# Refining a nanobody against a YafQ family toxin

The nanobody covers a largely helical surface of a bacterial YafQ family toxin, part of a type II toxin-antitoxin system. Aromatic and aliphatic side chains lie there beside an aspartate, bordered by lysines, arginines and a strand.

Target sequence: MMKIRFKKSFWKYYAKLTSKQRKAVDRAIVIFRKDPFSPKLRNHSLRGKLSDERSIVAGYDLRIIFREEGGYCLVIMITVGTHDEVYK

Starting nanobody: DVQLVESGGGLVQPGGSLRLSCAYSGSIDIAVVMDWYRQAPGKERELVAGIFLYDEDDADSTNYADSVKGRFTISRDSAKNTVYLQMNSLKPEDTAVYYCNARSRLFALKPNYWGQGTQVTVSS

Computed backbone of the complex, before any changes:
Amino acid sequence: MMKIRFKKSFWKYYAKLTSKQRKAVDRAIVIFRKDPFSPKLRNHSLRGKLSDERSIVAGYDLRIIFREEGGYCLVIMITVGTHDEVYK
Amino acid sequence: DVQLVESGGGLVQPGGSLRLSCAYSGSIDIAVVMDWYRQAPGKERELVAGIFLYDEDDADSTNYADSVKGRFTISRDSAKNTVYLQMNSLKPEDTAVYYCNARSRLFALKPNYWGQGTQVTVSS
């Protein structure tokens, strides 16, 4: 069973989201728990110096950055934000 | 579904100690917060202590009601699927039914699970 853990940084940015944005993020996490490779999520690796981090779509301009261990046995949700905020 | 079962209550003298256990079964939802509440006769249910999990590199986040700070400690044993409330220096005013609660920290996920409660009585 997949364990999902959250960094303090995730909660910091999550608290700044609007109610609608939080609902979209929550829905993406529910989809992710069922199937992290659901086409709706567009799960992909980040390029460059963040090579062990991955991204999923979590709403209109929103992304969650995460890493996984042991073939998704453990997932660490690192941060959430707009495309420009998370890809800087 | 999740079931929560409290144990460890009983009769104890003032100044004594008890350890409550909350065993949980099933899949607890994402971003779990585990709380202990208590309710004395004729009073509203009040939060006693809570714990939620972060990344393993961060310490668990705990919080306590002012009336129990320094006397009660909440902890978790993930291998046993159990949350504990260590209660030291017990006072008659700690007499109550103690309830375990599990909830999600995610805004839109709202299953909120309660145990049946365990009686703690502090009496000379």

All structures and binding outcomes here are computational estimates, and none has been measured. Numbering runs sequentially along each chain, without an antibody scheme.

At the start, binder I30 and A31 in CDR1 together cover target F6, W11, I29 and R33. CDR3 residues R105 to L109 lie along the helices, where the backbone of F107 and A108 hydrogen-bonds to target D26. Each design makes its replacements in the incumbent, the best binder so far.

## Design 1: D58->E, A108->V

D58->E with A108->V is predicted to be harmful. In the incumbent, D58 in CDR2 has no stable contact, while A108 fits against target K23 and D26. Branched valine may crowd that spot, but the variant has no reliable pose to confirm this.

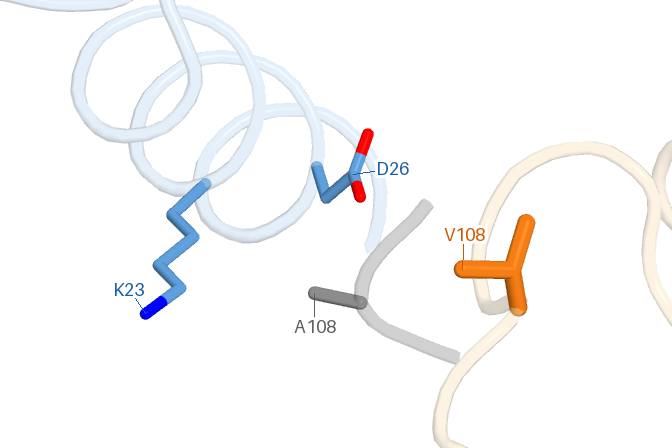
A108->V overlaid on the incumbent's pose near target K23 and D26, with the old side chain gray, the new one orange and target residues blue. These views use one predicted model apiece and draw its polar contacts as dashes; the discussion ignores those that don't recur across predictions.

## Design 2: Y54->D, R105->I

Y54->D and R105->I are predicted to be harmful together. Y54 in CDR2 only grazes target R5 and F6, whereas R105 rests on target W11. Isoleucine may lack arginine's reach across the ring, though the new contacts are unresolved.

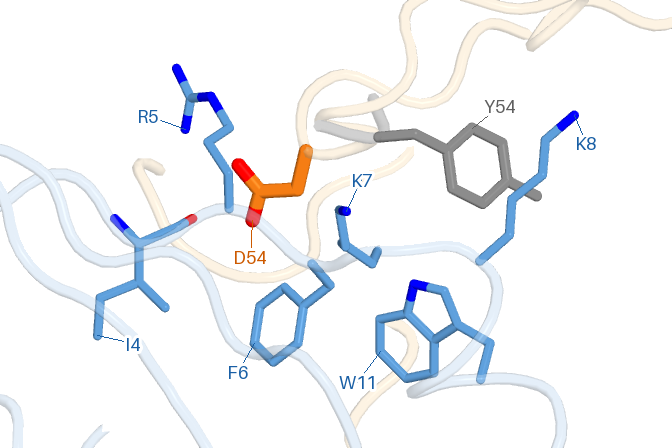
Y54->D overlaid on the incumbent's pose near target R5, F6, K8 and W11.

## Design 3: S27->Q, Y54->F

The prediction for S27->Q plus Y54->F is harmful. S27 in CDR1 brushes target R33, and Y54 is similarly peripheral. These light contacts do not explain the cost of lengthening one side chain and removing the other's hydroxyl.

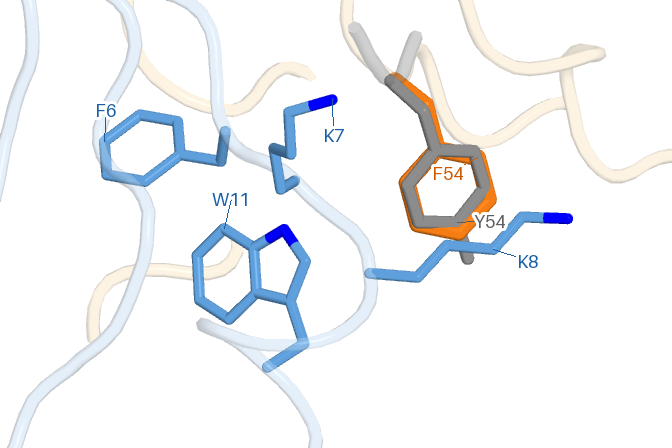
Y54->F beside target F6, K7, K8 and W11.

## Design 4: S27->A, L109->K

Combining S27->A with L109->K is expected to be harmful. Position 27 loses a hydroxyl, and a charged side chain replaces the leucine lying against target V30. Lysine plausibly suits that nonpolar neighbor poorly, although its placement is uncertain.

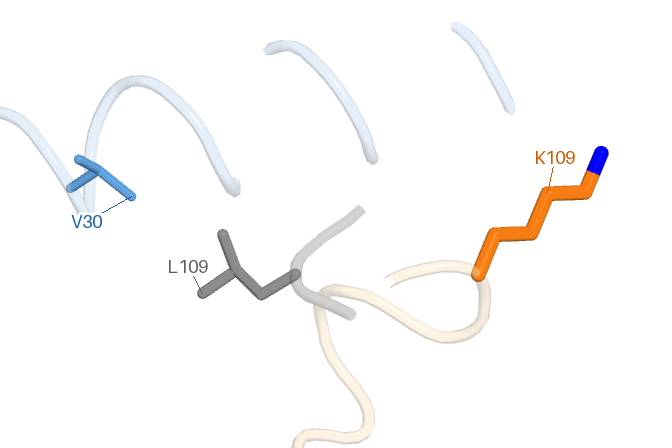
L109->K overlaid on the incumbent's pose near target V30.

## Design 5: I30->L, A31->P

I30->L with A31->P is predicted to be very harmful. I30 nestles among target F6, I29 and R33, and A31 meets target F6 and W11. Leucine shifts the branch point and proline restricts the backbone, so either could spoil the fit of CDR1. No dependable pose emerges.

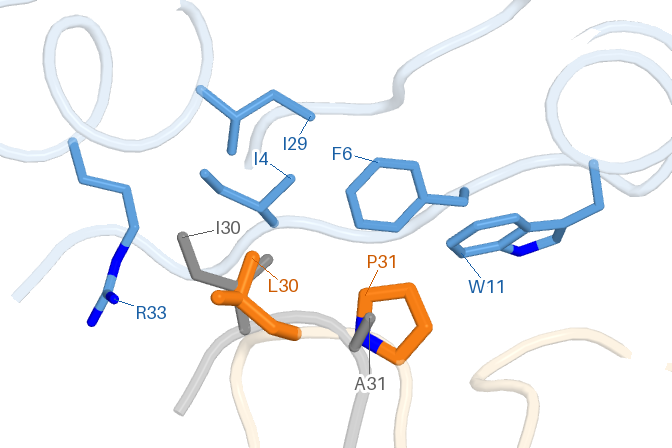
I30->L and A31->P beside target F6, W11, I29 and R33.

## Design 6: D55->L, L109->M

D55->L and L109->M are computed to be harmful. D55 in CDR2 skims target R5 and F6, and L109 touches target V30. Removing an acid near a basic strand may matter, as may methionine's flexibility, but the variant cannot be placed reliably.

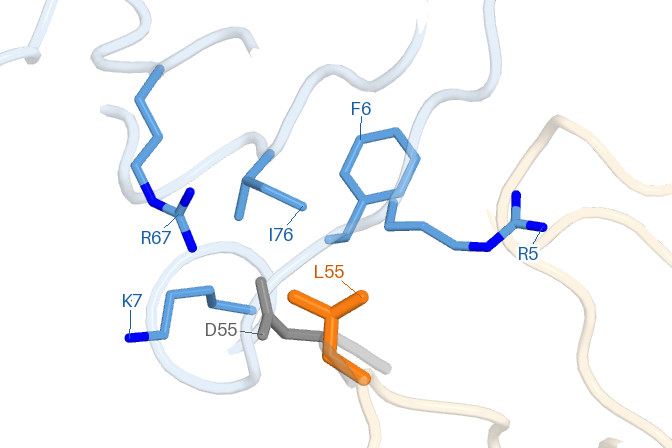
D55->L beside target R5, F6, K7, R67 and I76.

## Design 7: L53->A, D58->E

L53->A with D58->E is predicted to be very helpful, and both replacements enter the incumbent. Position 53 in CDR2 only grazes target R5 before and after. Unlike D58, the longer E58 lies against target K7 and K8 and hydrogen-bonds to the K8 backbone. Binder F52 also gains packing on target W11, and D55 forms a salt bridge with target K7.

The smaller alanine may let CDR2 settle against the target. Neither replacement earns sole credit, and D58->E was also part of the unfavorable design 1.

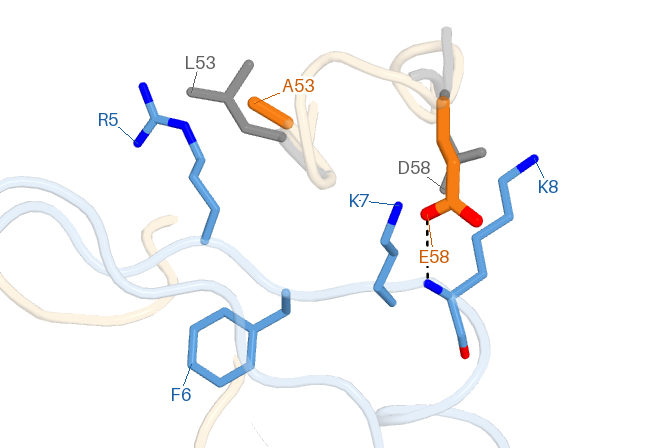
D58->E and L53->A beside target R5, F6, K7 and K8.

## Design 8: V32->N, A108->S

Against the new incumbent, V32->N plus A108->S is predicted to be very harmful. V32 in CDR1 has no lasting target contact, while A108 touches and hydrogen-bonds to target D26. Both positions become polar, and without a trustworthy pose the cause stays open.

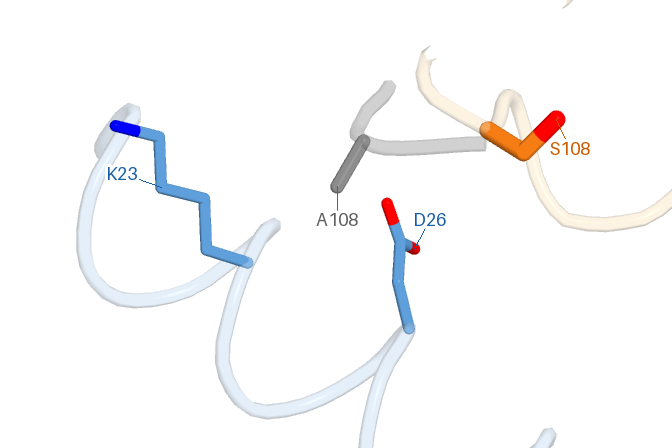
A108->S overlaid on the incumbent's pose near target K23 and D26.

## Design 9: V32->N, F107->S

V32->N with F107->S is expected to be very harmful. N32 picks up only glancing contact with target F6 and W11. S107 keeps the backbone hydrogen bonds to target Y14 and D26 and adds side-chain ones, but loses the ring's packing on target S19, R22 and K23. That loss may outweigh the new bonds, although V32->N is also suspect.

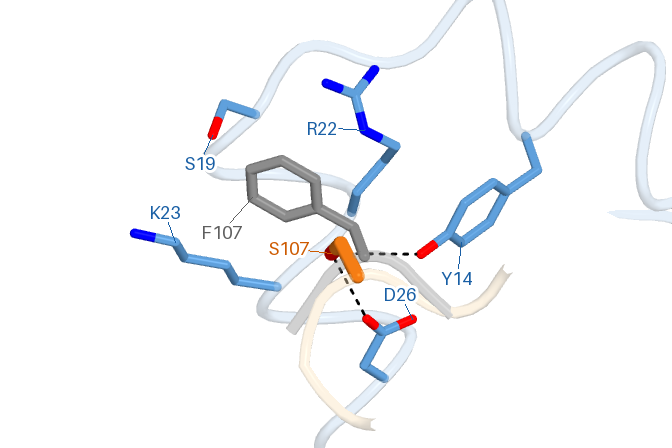
F107->S beside target Y14, S19, R22, K23 and D26.

## Design 10: A53->I, E56->P

The pair A53->I and E56->P is predicted to be harmful. Position 53 still just brushes target R5, while P56 packs against it where E56 had no stable contact. Binder D29 gains a backbone hydrogen bond to R5, E58 gains a salt bridge to target K7, and framework R76 no longer sits near the like charge of R5. These apparent gains do not explain the outcome.

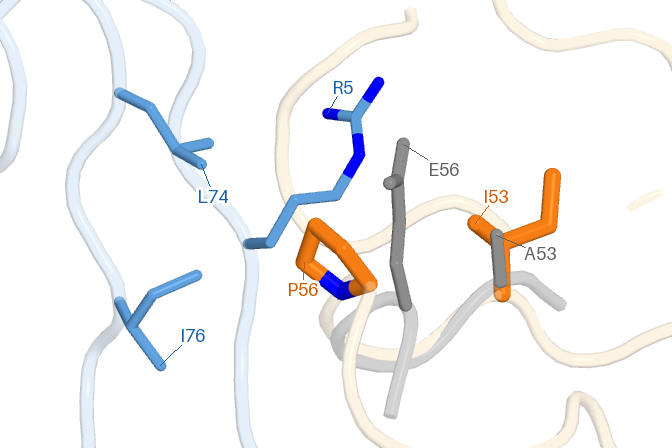
E56->P and A53->I beside target R5, L74 and I76.

## Design 11: D55->N, E58->D

D55->N with E58->D is computed to be very harmful. In the incumbent, D55 pairs backbone to backbone with target F6, touches target I76 and forms the K7 salt bridge, while E58 reaches target K7 and K8. Losing charge at 55 and length at 58 could loosen CDR2, though the resulting pose is uncertain.

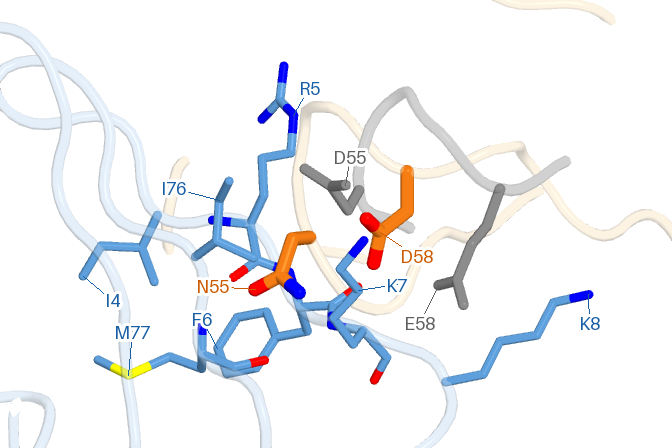
D55->N and E58->D overlaid on the incumbent's pose near target F6, K7, K8 and I76.

## Design 12: Y54->D, F107->Q

Y54->D and F107->Q are predicted to be harmful. The incumbent's Y54 rests on target K8 and W11, which D54 merely skims. Q107 keeps its backbone bonds and hydrogen-bonds to target R22, but gives up packing on target S19 and K23. Binder D55 also loses its salt bridge. Polar side chains seem to be poor substitutes for one or both rings.

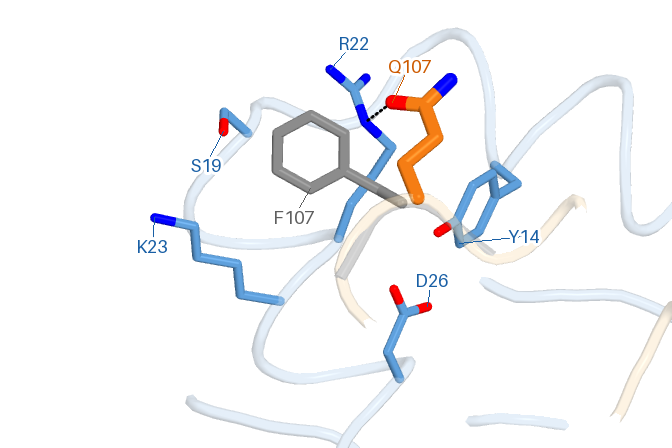
F107->Q beside target Y14, S19, R22, K23 and D26.

## Design 13: F52->H, L106->S

For F52->H with L106->S, the prediction is very harmful. F52 leans on target W11, and L106 fills the space among target W11, Y14, D26 and I29. Both replacements are more polar and probably erode this hydrophobic cluster, but no reliable arrangement is found.

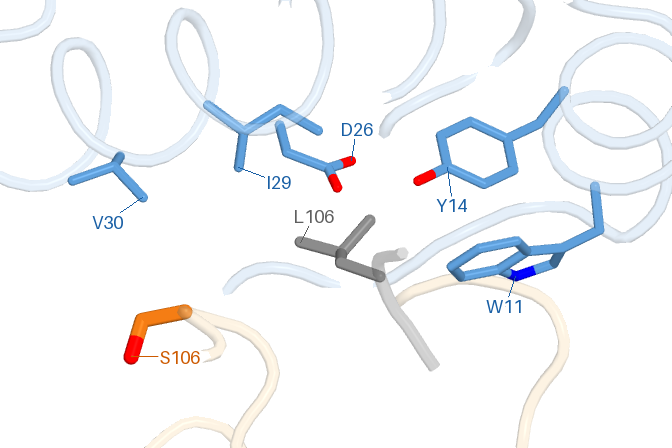
L106->S overlaid on the incumbent's pose near target W11, Y14, D26 and I29.

## Design 14: I30->W, A108->E

I30->W plus A108->E is predicted to be very harmful. Tryptophan may overfill the site among target F6, I29 and R33, while glutamate would bring negative charge beside target D26. Both explanations rest on the old contacts, since the new ones are unresolved.

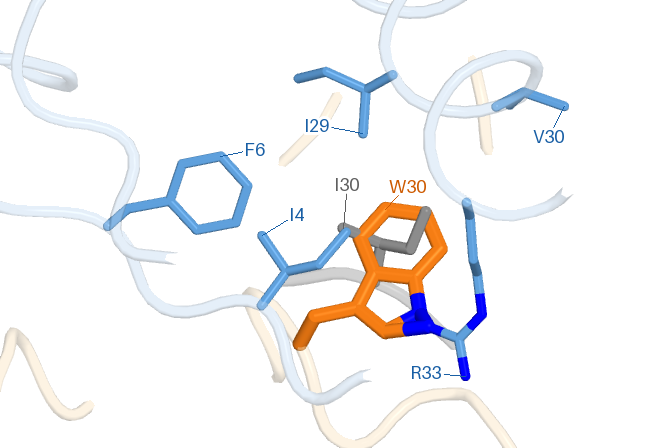
I30->W beside target I4, F6, I29, V30 and R33.

## Design 15: E58->N, L109->V

E58->N and L109->V are expected to be harmful. N58 lets go of target K7 and K8, and V109 no longer holds target V30, suggesting that both are too short. Binder D55 trades its K7 salt bridge for packing on target R5, while E56 now touches K7.

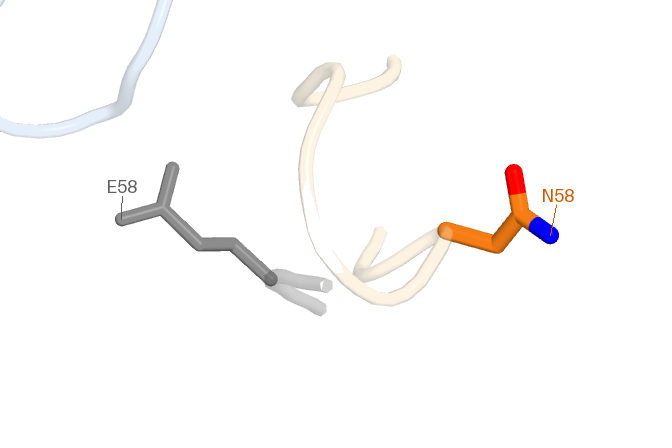
E58->N with the old binder overlaid on the new pose and no target residue near enough to draw.

## Design 16: Y54->R, F107->I

Together, Y54->R and F107->I are predicted to be very harmful. R54 exchanges tyrosine's packing for a positive charge near target K8, which is probably repulsive. I107 preserves the backbone hydrogen bonds and contact with target R22, but no longer covers target S19 and K23.

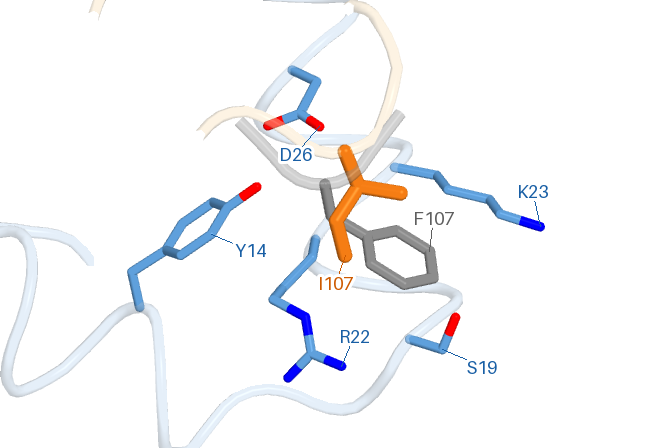
F107->I beside target Y14, S19, R22, K23 and D26.

## Design 17: R105->N, L109->D

R105->N with L109->D is computed to be very harmful. The old side chains lie on target W11 and V30, respectively. Short polar groups would likely cover these surfaces poorly, though the variant's position is unclear.

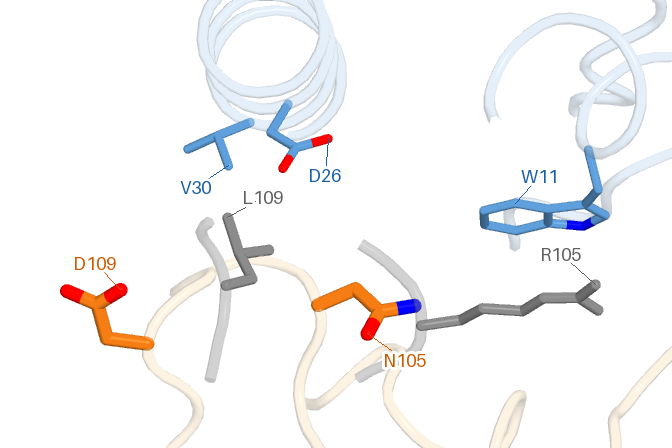
R105->N and L109->D overlaid on the incumbent's pose near target W11, D26 and V30.

## Design 18: F52->G, E58->D

F52->G plus E58->D is predicted to be harmful. Glycine gives up target W11, and D58 touches target K8 without the hydrogen bond or the K7 contact. Binder Y54 shifts from target K8 and W11 to R5, and D55 loses its backbone bond to target F6, suggesting a wider rearrangement of CDR2.

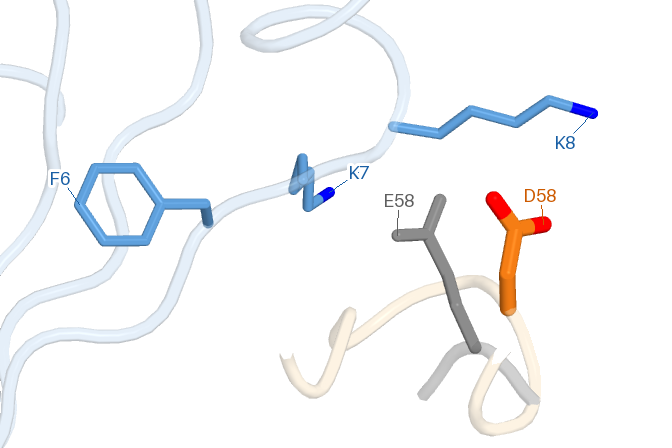
E58->D beside target F6, K7 and K8.

## Design 19: A108->S, P111->L

A108->S with P111->L is predicted to be helpful, and both replacements are kept. S108 retains alanine's packing and backbone bond to target D26 and adds a hydrogen bond through its hydroxyl. Binder I30 also gains contact with target I4. Position 111 in CDR3 has no stable target contact in either form, but could influence loop shape, so the credit cannot be assigned. The result makes V32->N the likelier problem in design 8.

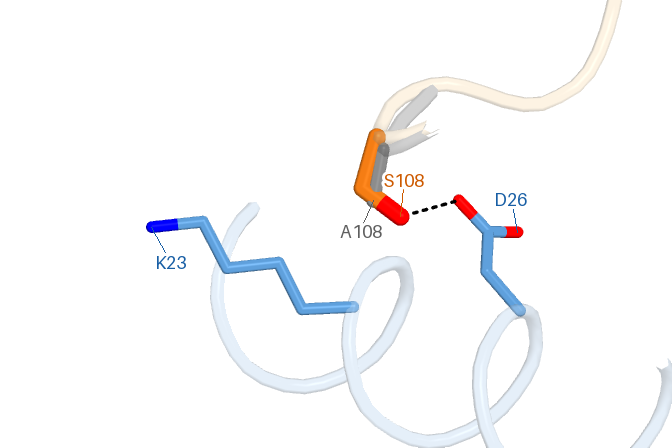
A108->S beside target K23 and D26.

## The final design

Design 19 is the best overall, carrying L53->A, D58->E, A108->S and P111->L. It is predicted to bind far better than the start, with moderate confidence in the modelled interface.

Final sequence: DVQLVESGGGLVQPGGSLRLSCAYSGSIDIAVVMDWYRQAPGKERELVAGIFAYDEDEADSTNYADSVKGRFTISRDSAKNTVYLQMNSLKPEDTAVYYCNARSRLFSLKLNYWGQGTQVTVSS

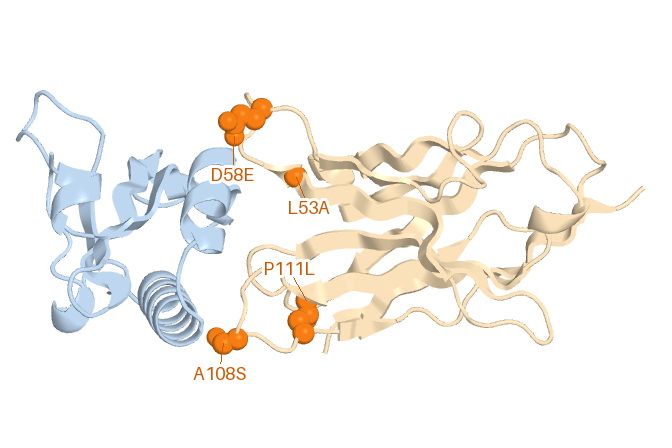
The final complex, with the target pale blue, the binder pale orange and side chains that differ from the start as orange spheres.

## What this target wants

Because replacements come in pairs, preferences at single positions are inferences. The predictions favor close packing over target F6, W11, Y14 and I29. The binder supplies it with aliphatic I30 and L106, small A31, aromatic F52 and Y54, and the long side chain of R105.

Around target D26, they favor hydrogen bonds from the CDR3 backbone, a small residue such as serine at binder 108, and phenylalanine at 107 spanning target S19, R22 and K23. Along the basic edge, they favor acids of suitable length. In the final model, binder D55 forms salt bridges with target K7 and R67, binder D57 also pairs with K7, and E58 reaches the target K8 backbone.

The predictions argue against bulk at binder 30 or 108, proline at 31, asparagine at 32, and trading hydrophobic packing for short polar groups. They also disfavor positive charge near target K8 and negative charge near target D26.